The target was an HTH GntR-type domain-containing protein from Actinomycetes, possibly a single domain of the full protein.

Target sequence: MADAQEWHPDPNSRIYVYVQIAEHIIEDIRAKRLTVGSRLASEPDLSEEYGVAINTLRRAIRELRERGIVETVTSKGTFVIADPDTVTAAE

The starting design was a minibinder of 63 residues: SIPASAMTDEELIDYLFDEAIEIAENGSPRAREIARAILQILDYTDLTRAGREALYRIVRRLQ

The predicted pose of the binder on its target:
Amino acid sequence: MADAQEWHPDPNSRIYVYVQIAEHIIEDIRAKRLTVGSRLASEPDLSEEYGVAINTLRRAIRELRERGIVETVTSKGTFVIADPDTVTAAE
Amino acid sequence: SIPASAMTDEELIDYLFDEAIEIAENGSPRAREIARAILQILDYTDLTRAGREALYRIVRRLQ
């Protein structure tokens, strides 16, 4: 059965941590580990999972929202709304 | 621009990220090193308001 692999950003990378998180979530969507219509874990849960401060996680989610990849629905959570490969420009 | 005491917590956090990134990309070698340390603190430490204001003062001295 599948392994339990925890991903964490690399603090020594030239890529900012919030960008690494956004890119990781995008890769999960591309790999179908997250599908369009599915809900992300909560921001506190993702922050704990990735081992980062909550505001850095929030900045990553904001990046995904601005790109049209996710949407936050009050009292229901943050949902994947688009395949990253089909989103090319802000409308 | 405006003093830290006049910023909401969200405004202050955004300011710190934005300015530390700017300095890390465009500052002198020593300022870049300090800005990268500030980013590590922001990325891995949930700071109190006082802690964020202390970082604000450091960022202002780098500008």
């Amino acid at each position: 059965m599948a392994d339990a692999q925890e991903w964490h950003p690399d603090p020594n990378s030239r890529i900012y941590v919030y960008v690494q998180i956004a890119e990781h979530i995008i890769e999960d969507i591309r790999a179908k580990r997250l599908t369009v219509g599915s809900r992300l874990a909560s921001e506190p849960d993702l922050s704990e999972e990735y081992g980062v401060a909550i505001n850095t996680l929030r900045r990553a989610i904001r990046e995904l929202r601005e790109r049209g990849i996710v949407e936050t629905v009050t009292s229901k959570g943050t949902f994947v709304i688009a395949d990253p490969d089909t989103v090319t420009a802000a409308e | 621009s405006i003093p830290a005491s006049a910023m909401t917590d969200e405004e202050l956090i955004d300011y710190l990220f934005d300015e530390a990134i700017e300095i890390a990309e465009n500052g002198s070698p020593r300022a870049r090193e300090i800005a990268r340390a500030i980013l590590q603190i922001l990325d891995y430490t949930d700071l109190t308001r006082a802690g964020r204001e202390a970082l604000y003062r450091i960022v202002r001295r780098l500008q």

The site on the target included Pro9, Pro11, Tyr16, Val17 and Tyr18, a loop from Gly51 to Ala53, and a helix bearing Ile54, Asn55, Thr56, Arg59 and Arg62. The binder met this surface with its first two helices and the loop after the second. All structures and changes in binding described here were predicted by computation rather than measured.

The first round tried Asp18Leu in the binder's first helix, and the variant was predicted to bind worse than the starting design. Asp18 had formed a salt bridge with target Arg59, whereas leucine found no lasting partner. Removing a negative charge beside the arginine was the likely cost, and the substitution was dropped.

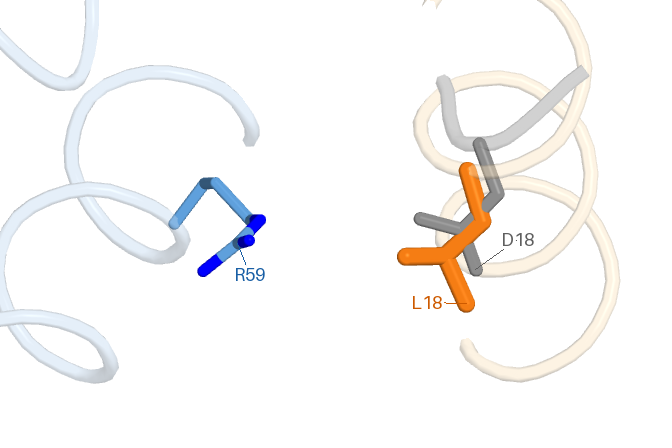
Asp18Leu beside target Arg59, with the old side chain in gray, the new one in orange and target residues in blue. The close-ups each come from a single predicted structure, whose polar contacts are dashed; the text follows the consensus of the predictions, so the two can differ.

Leu39Lys, in the second helix, came next and was expected to reduce affinity sharply. Leu39 had rested against target Tyr16, but with lysine the binder could not be placed reliably on the target. A charged side chain was probably a poor substitute for nonpolar packing against the ring, so leucine stayed.

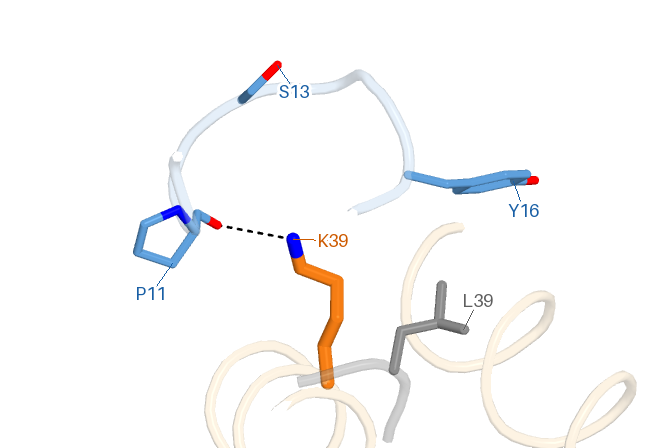
Leu39Lys with target Pro11, Ser13 and Tyr16.

Round three combined Asp14Glu + Tyr44Leu + Asp46Val, and predicted binding was far worse. Originally, Asp14 had paired with target Arg59 and Arg62, Tyr44 had lain against Pro11, Val17, Gly51 and Val52, and Asp46 had touched Ala53 and hydrogen-bonded to the Ile54 backbone. The variant gave no dependable model of the complex, and no single substitution could be blamed. All were discarded.

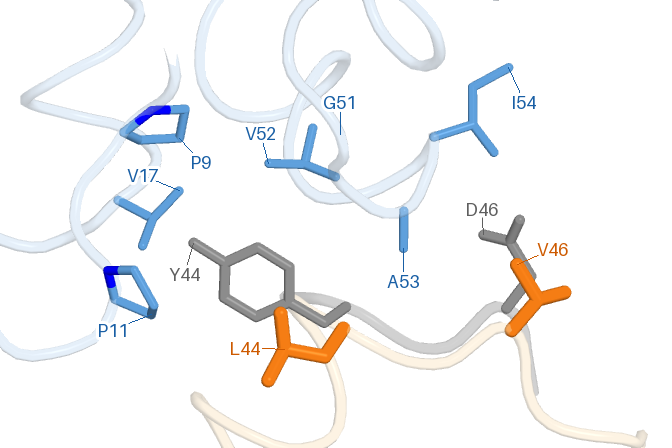
Tyr44Leu and Asp46Val with target Pro9, Pro11, Val17 and Gly51 through Ile54.

In round four, Phe17Asp in the first helix was expected to reduce affinity greatly. The phenyl ring had covered target Thr56 and Arg59. Aspartate made a salt bridge with Arg59 but lost Thr56, and the hydrogen bond from binder Asp43 to Thr56 gave way to one involving backbone. The new charge pair apparently could not repay the loss of aromatic packing, and Phe17 was retained.

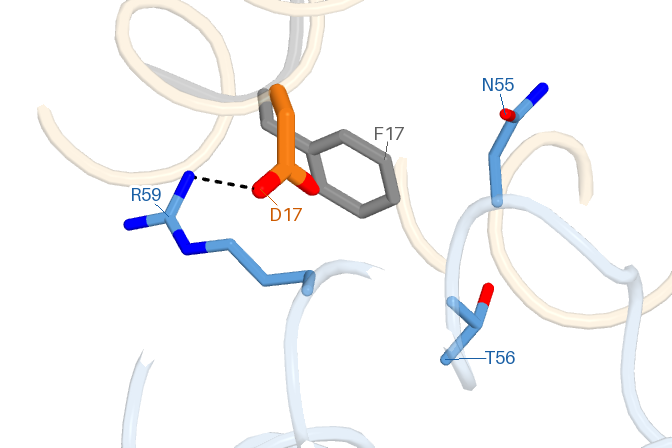
Phe17Asp with target Asn55, Thr56 and Arg59.

The fifth round, Asp14Glu + Phe17Glu + Thr45Trp, gave a design predicted to bind worse. Glu14 paired with target Arg62 but not Arg59, Glu17 traded the ring's packing for a salt bridge to Arg59, and Trp45 in the loop only grazed Ala53, as threonine had. Binder Gln40 gained a hydrogen bond to the target's Pro11 backbone, while Asp43 changed its bonding as in round four. Losing Phe17 may again have mattered, though its share was not isolated. The starting design remained the best design so far.

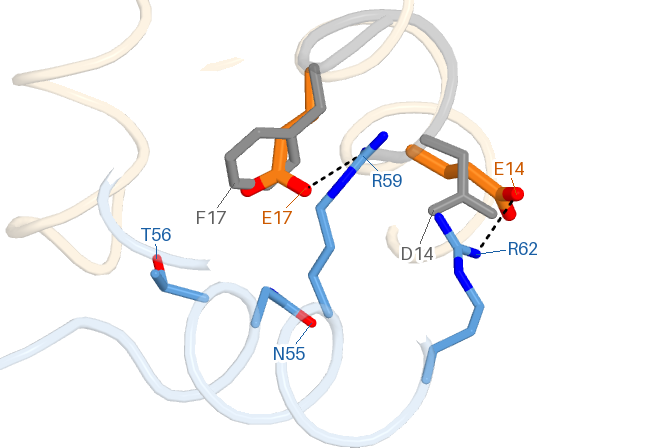
Phe17Glu and Asp14Glu with target Asn55, Thr56, Arg59 and Arg62.

Round six made Asp46Asn in the loop after the second helix, a substitution expected to enhance affinity. Both side chains sat against target Ala53 and hydrogen-bonded to the backbone of Ile54, so the contacts did not explain the difference. One possibility was that a neutral amide cost less than a carboxylate to withdraw from water. Asn46 was carried forward.

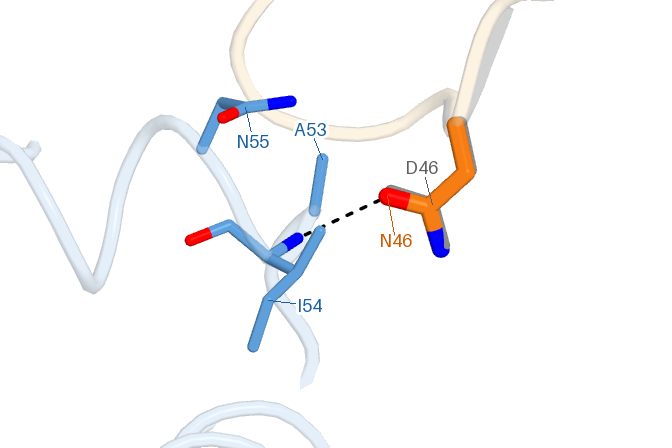
Asp46Asn with target Ala53, Ile54 and Asn55.

On that background, Asp18Glu left predicted affinity essentially unchanged. The longer side chain gave up the salt bridge and only brushed target Arg59, while binder Asp14 regained a bridge to that arginine, which had lapsed in the Asn46 design. Taken with Asp18Leu, this suggested that negative charge in the area mattered more than one particular pairing. Asp18 was kept.

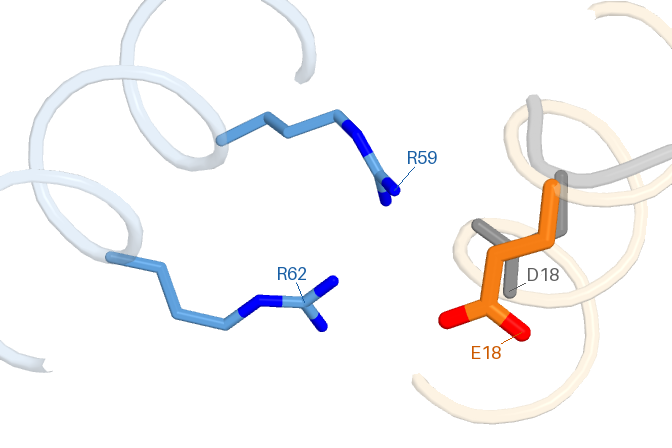
Asp18Glu with target Arg59 and Arg62.

With Tyr44Phe, at the end of the second helix, the eighth variant was predicted to bind about as well as the best design so far. Phenylalanine stayed against target Pro11, Val17 and Val52 and exchanged Gly51 for Pro9, and binder Asp14 again picked up Arg59. The ring therefore seemed to do the work, with little help from the hydroxyl. Tyrosine remained in place.

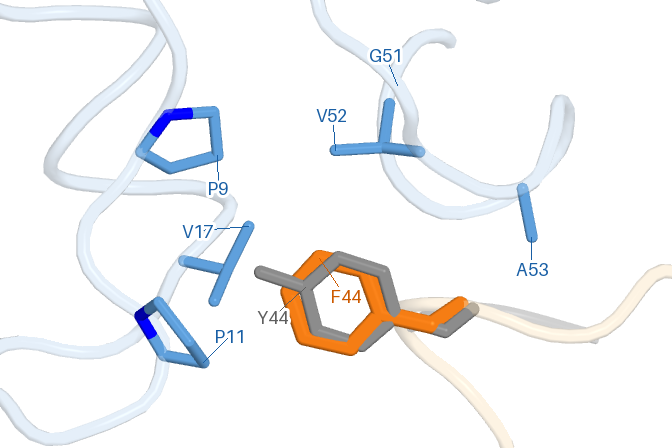
Tyr44Phe with target Pro9, Pro11, Val17, Gly51, Val52 and Ala53.

Round nine tested Leu39Met, which was expected to reduce affinity. Methionine leaned on target Tyr16 just as leucine had, so no lost contact accounted for the result. Branched leucine may have fitted the ring more snugly than a flexible, unbranched chain, even a nonpolar one. The substitution was not adopted.

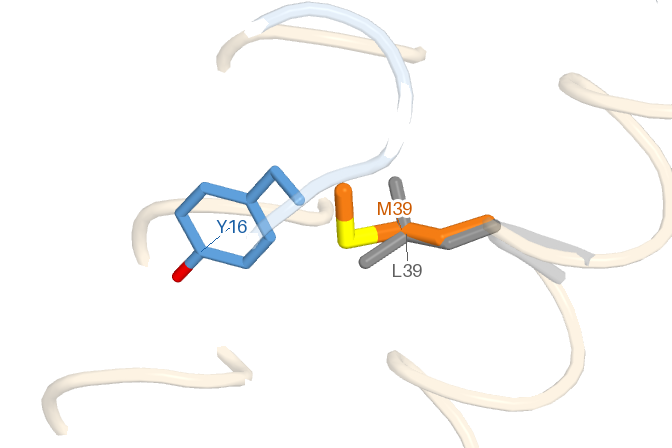
Leu39Met with target Tyr16.

For Phe17Glu + Ile21Glu + Leu39Ser in round ten, the prediction was much worse binding. Phe17 had been touching target Asn55, Thr56 and Arg59, of which glutamate kept only Arg59. Glu21 held on to Tyr16, lost Tyr18 and gained a salt bridge to Arg59, while Ser39 no longer reached Tyr16. Binder Leu42 also lost its backbone hydrogen bond to target Thr56, and the Asp43 bond to that residue shifted to a backbone one. Stripping so much nonpolar surface at once was a plausible cause, and the combination was set aside.

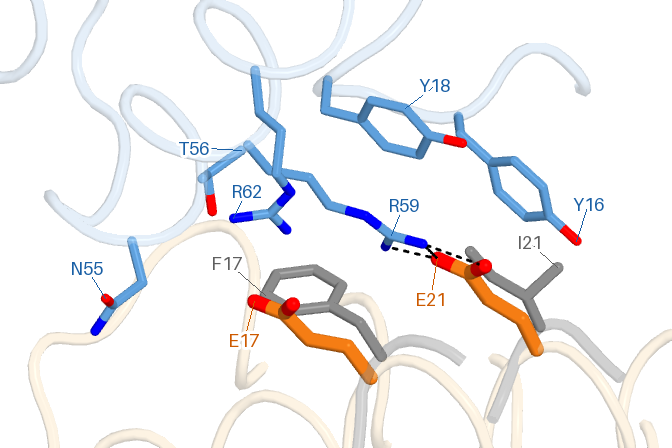
Phe17Glu and Ile21Glu with target Tyr16, Tyr18, Asn55, Thr56, Arg59 and Arg62.

Round eleven introduced Glu25Leu + Leu42Trp + Asn46Leu, together expected to reduce affinity by a wide margin. Glu25 had hydrogen-bonded to target Tyr16, Leu42 through its backbone to Thr56, and Asn46 to the Ile54 backbone. No trustworthy bound arrangement emerged for the variant. Lost polar bonds or the bulk of tryptophan could have been responsible, and none of the substitutions was kept.

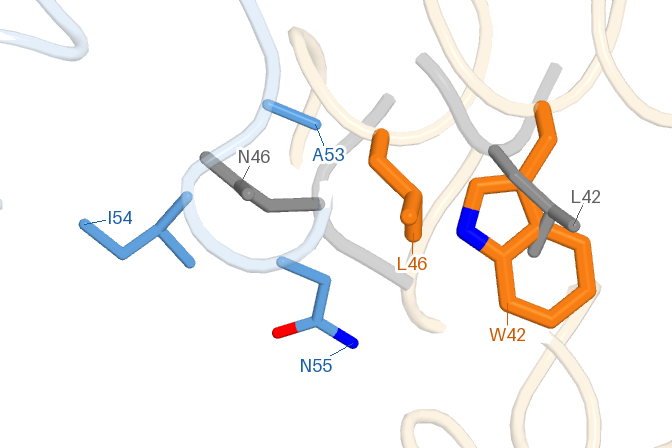
Asn46Leu and Leu42Trp with target Ala53, Ile54 and Asn55.

Ile21Glu, in the first helix, was tried alone in round twelve, and the design was predicted to bind better. Isoleucine had contacted target Tyr16 and Tyr18. Glutamate gave up Tyr18 but still lay along Tyr16 and added a salt bridge to Arg59. Its methylene groups probably preserved useful packing while its carboxylate reached the arginine. Glu21 joined Asn46 in the best design so far, showing that the combination in round ten had been a poor guide to this substitution by itself.

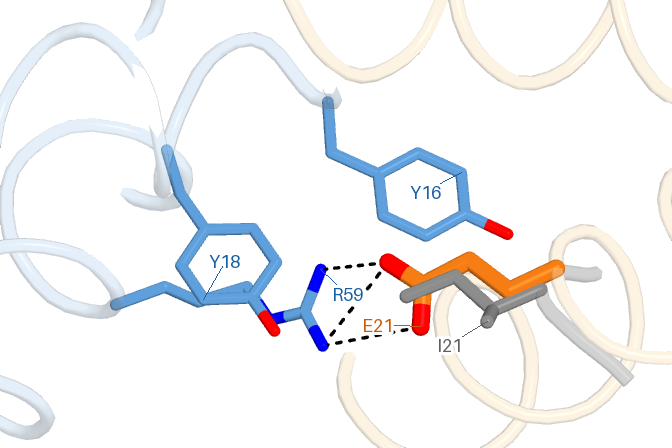
Ile21Glu with target Tyr16, Tyr18 and Arg59.

Round thirteen brought Thr8Ser + Gln40His + Val59Ile, a set expected to enhance affinity. Binder positions 8, in a loop, and 59, in the third helix, had no persistent contact with the target before or after. Position 40, in the second helix, only skimmed target Pro11 with either side chain. These contacts offered no explanation for the gain, and all three substitutions were carried forward.

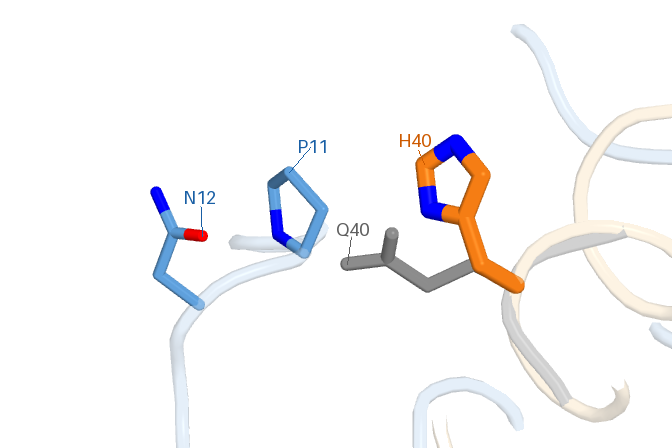
Gln40His with target Pro11 and Asn12.

Leu39Arg followed, and this variant was predicted to bind far worse. Arginine still lay against target Tyr16, and binder Asp14 gained a salt bridge to Arg59, so merely touching the tyrosine was not enough. Alongside the lysine, methionine and serine variants, the result suggested that this position needed both the shape and the nonpolar character of leucine, which was retained.

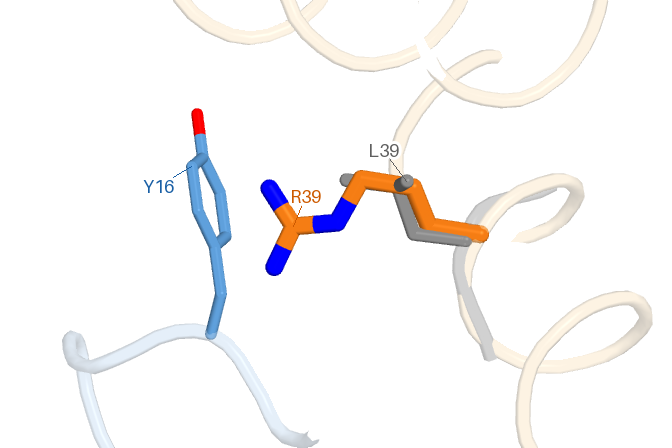
Leu39Arg with target Tyr16.

In round fifteen, His40Gln restored the original residue while leaving Ser8 and Ile59 in place, and it was expected to reduce affinity. Either side chain made only glancing contact with target Pro11, so the structural reason remained unclear. The reversal did isolate position 40, however, and indicated that histidine had contributed to the gain in round thirteen. His40 stayed.

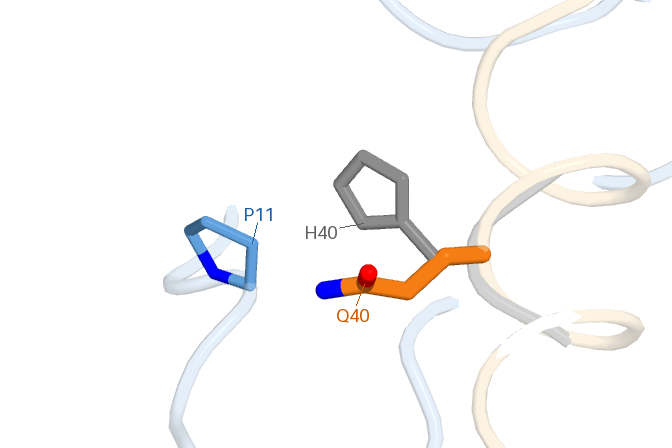
His40Gln with target Pro11.

Round sixteen tried Asp43Asn in the second helix, and worse binding was predicted. Asparagine preserved the packing against target Val17, the backbone-to-backbone hydrogen bond with Ala53 and the hydrogen bond to Thr56. The contacts thus gave no reason, although a carboxylate may have been the stronger acceptor for the threonine hydroxyl. The exchange favored at position 46 did not transfer here, and Asp43 was kept.

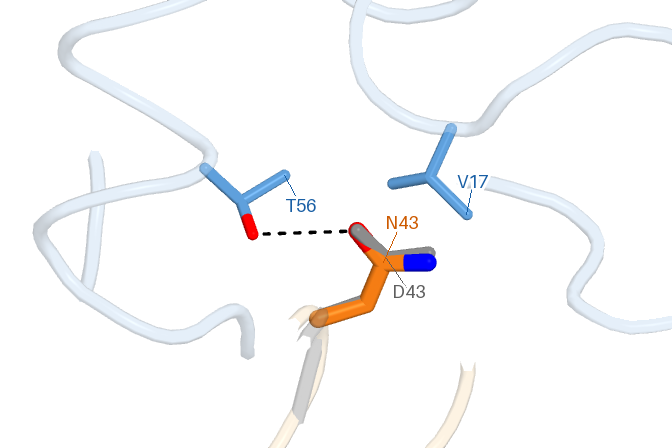
Asp43Asn with target Val17 and Thr56.

The best design overall came from round thirteen and carried Thr8Ser + Ile21Glu + Gln40His + Asp46Asn + Val59Ile. It was predicted to bind far better than the starting design, and its interface was modelled with confidence.

Final sequence: SIPASAMSDEELIDYLFDEAEEIAENGSPRAREIARAILHILDYTNLTRAGREALYRIIRRLQ

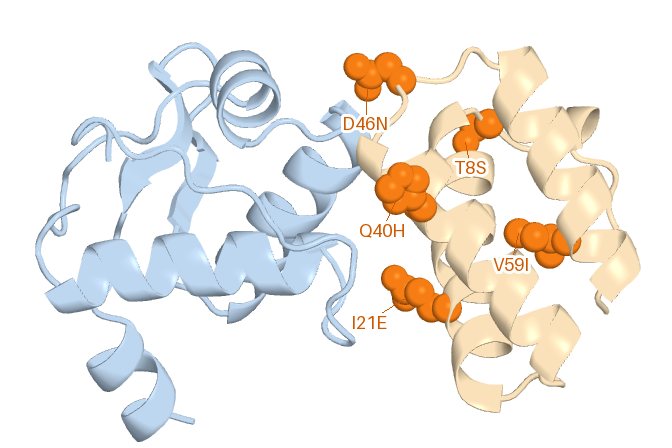
The whole final complex, with the target in pale blue, the binder in pale orange and the side chains that differ from the start as orange spheres.

Against this target, the predictions favored well-fitted nonpolar side chains bordered by acidic ones. The binder's packing rested on phenylalanine at 17 over target Thr56 and Arg59, leucine at 39 against Tyr16, and an aromatic ring at 44, either tyrosine or phenylalanine, against Pro11, Val17 and Val52. Acidic residues at binder positions 14, 18 and 21 complemented target Arg59 and Arg62, with glutamate at 21 providing both packing and charge. Aspartate was preferred at 43 beside target Thr56, asparagine at 46 beside the Ile54 backbone, and histidine at 40 for reasons the contacts did not reveal. Binder Ile13, Glu25 and Leu42 also contacted the target but were never tested alone.

The predictions argued against trading the ring at 17 for an acid, replacing the acid at 18 with a nonpolar residue, neutralizing Asp43, or replacing Leu39, especially with a positive side chain. A new salt bridge was favored where the main packing survived alongside it.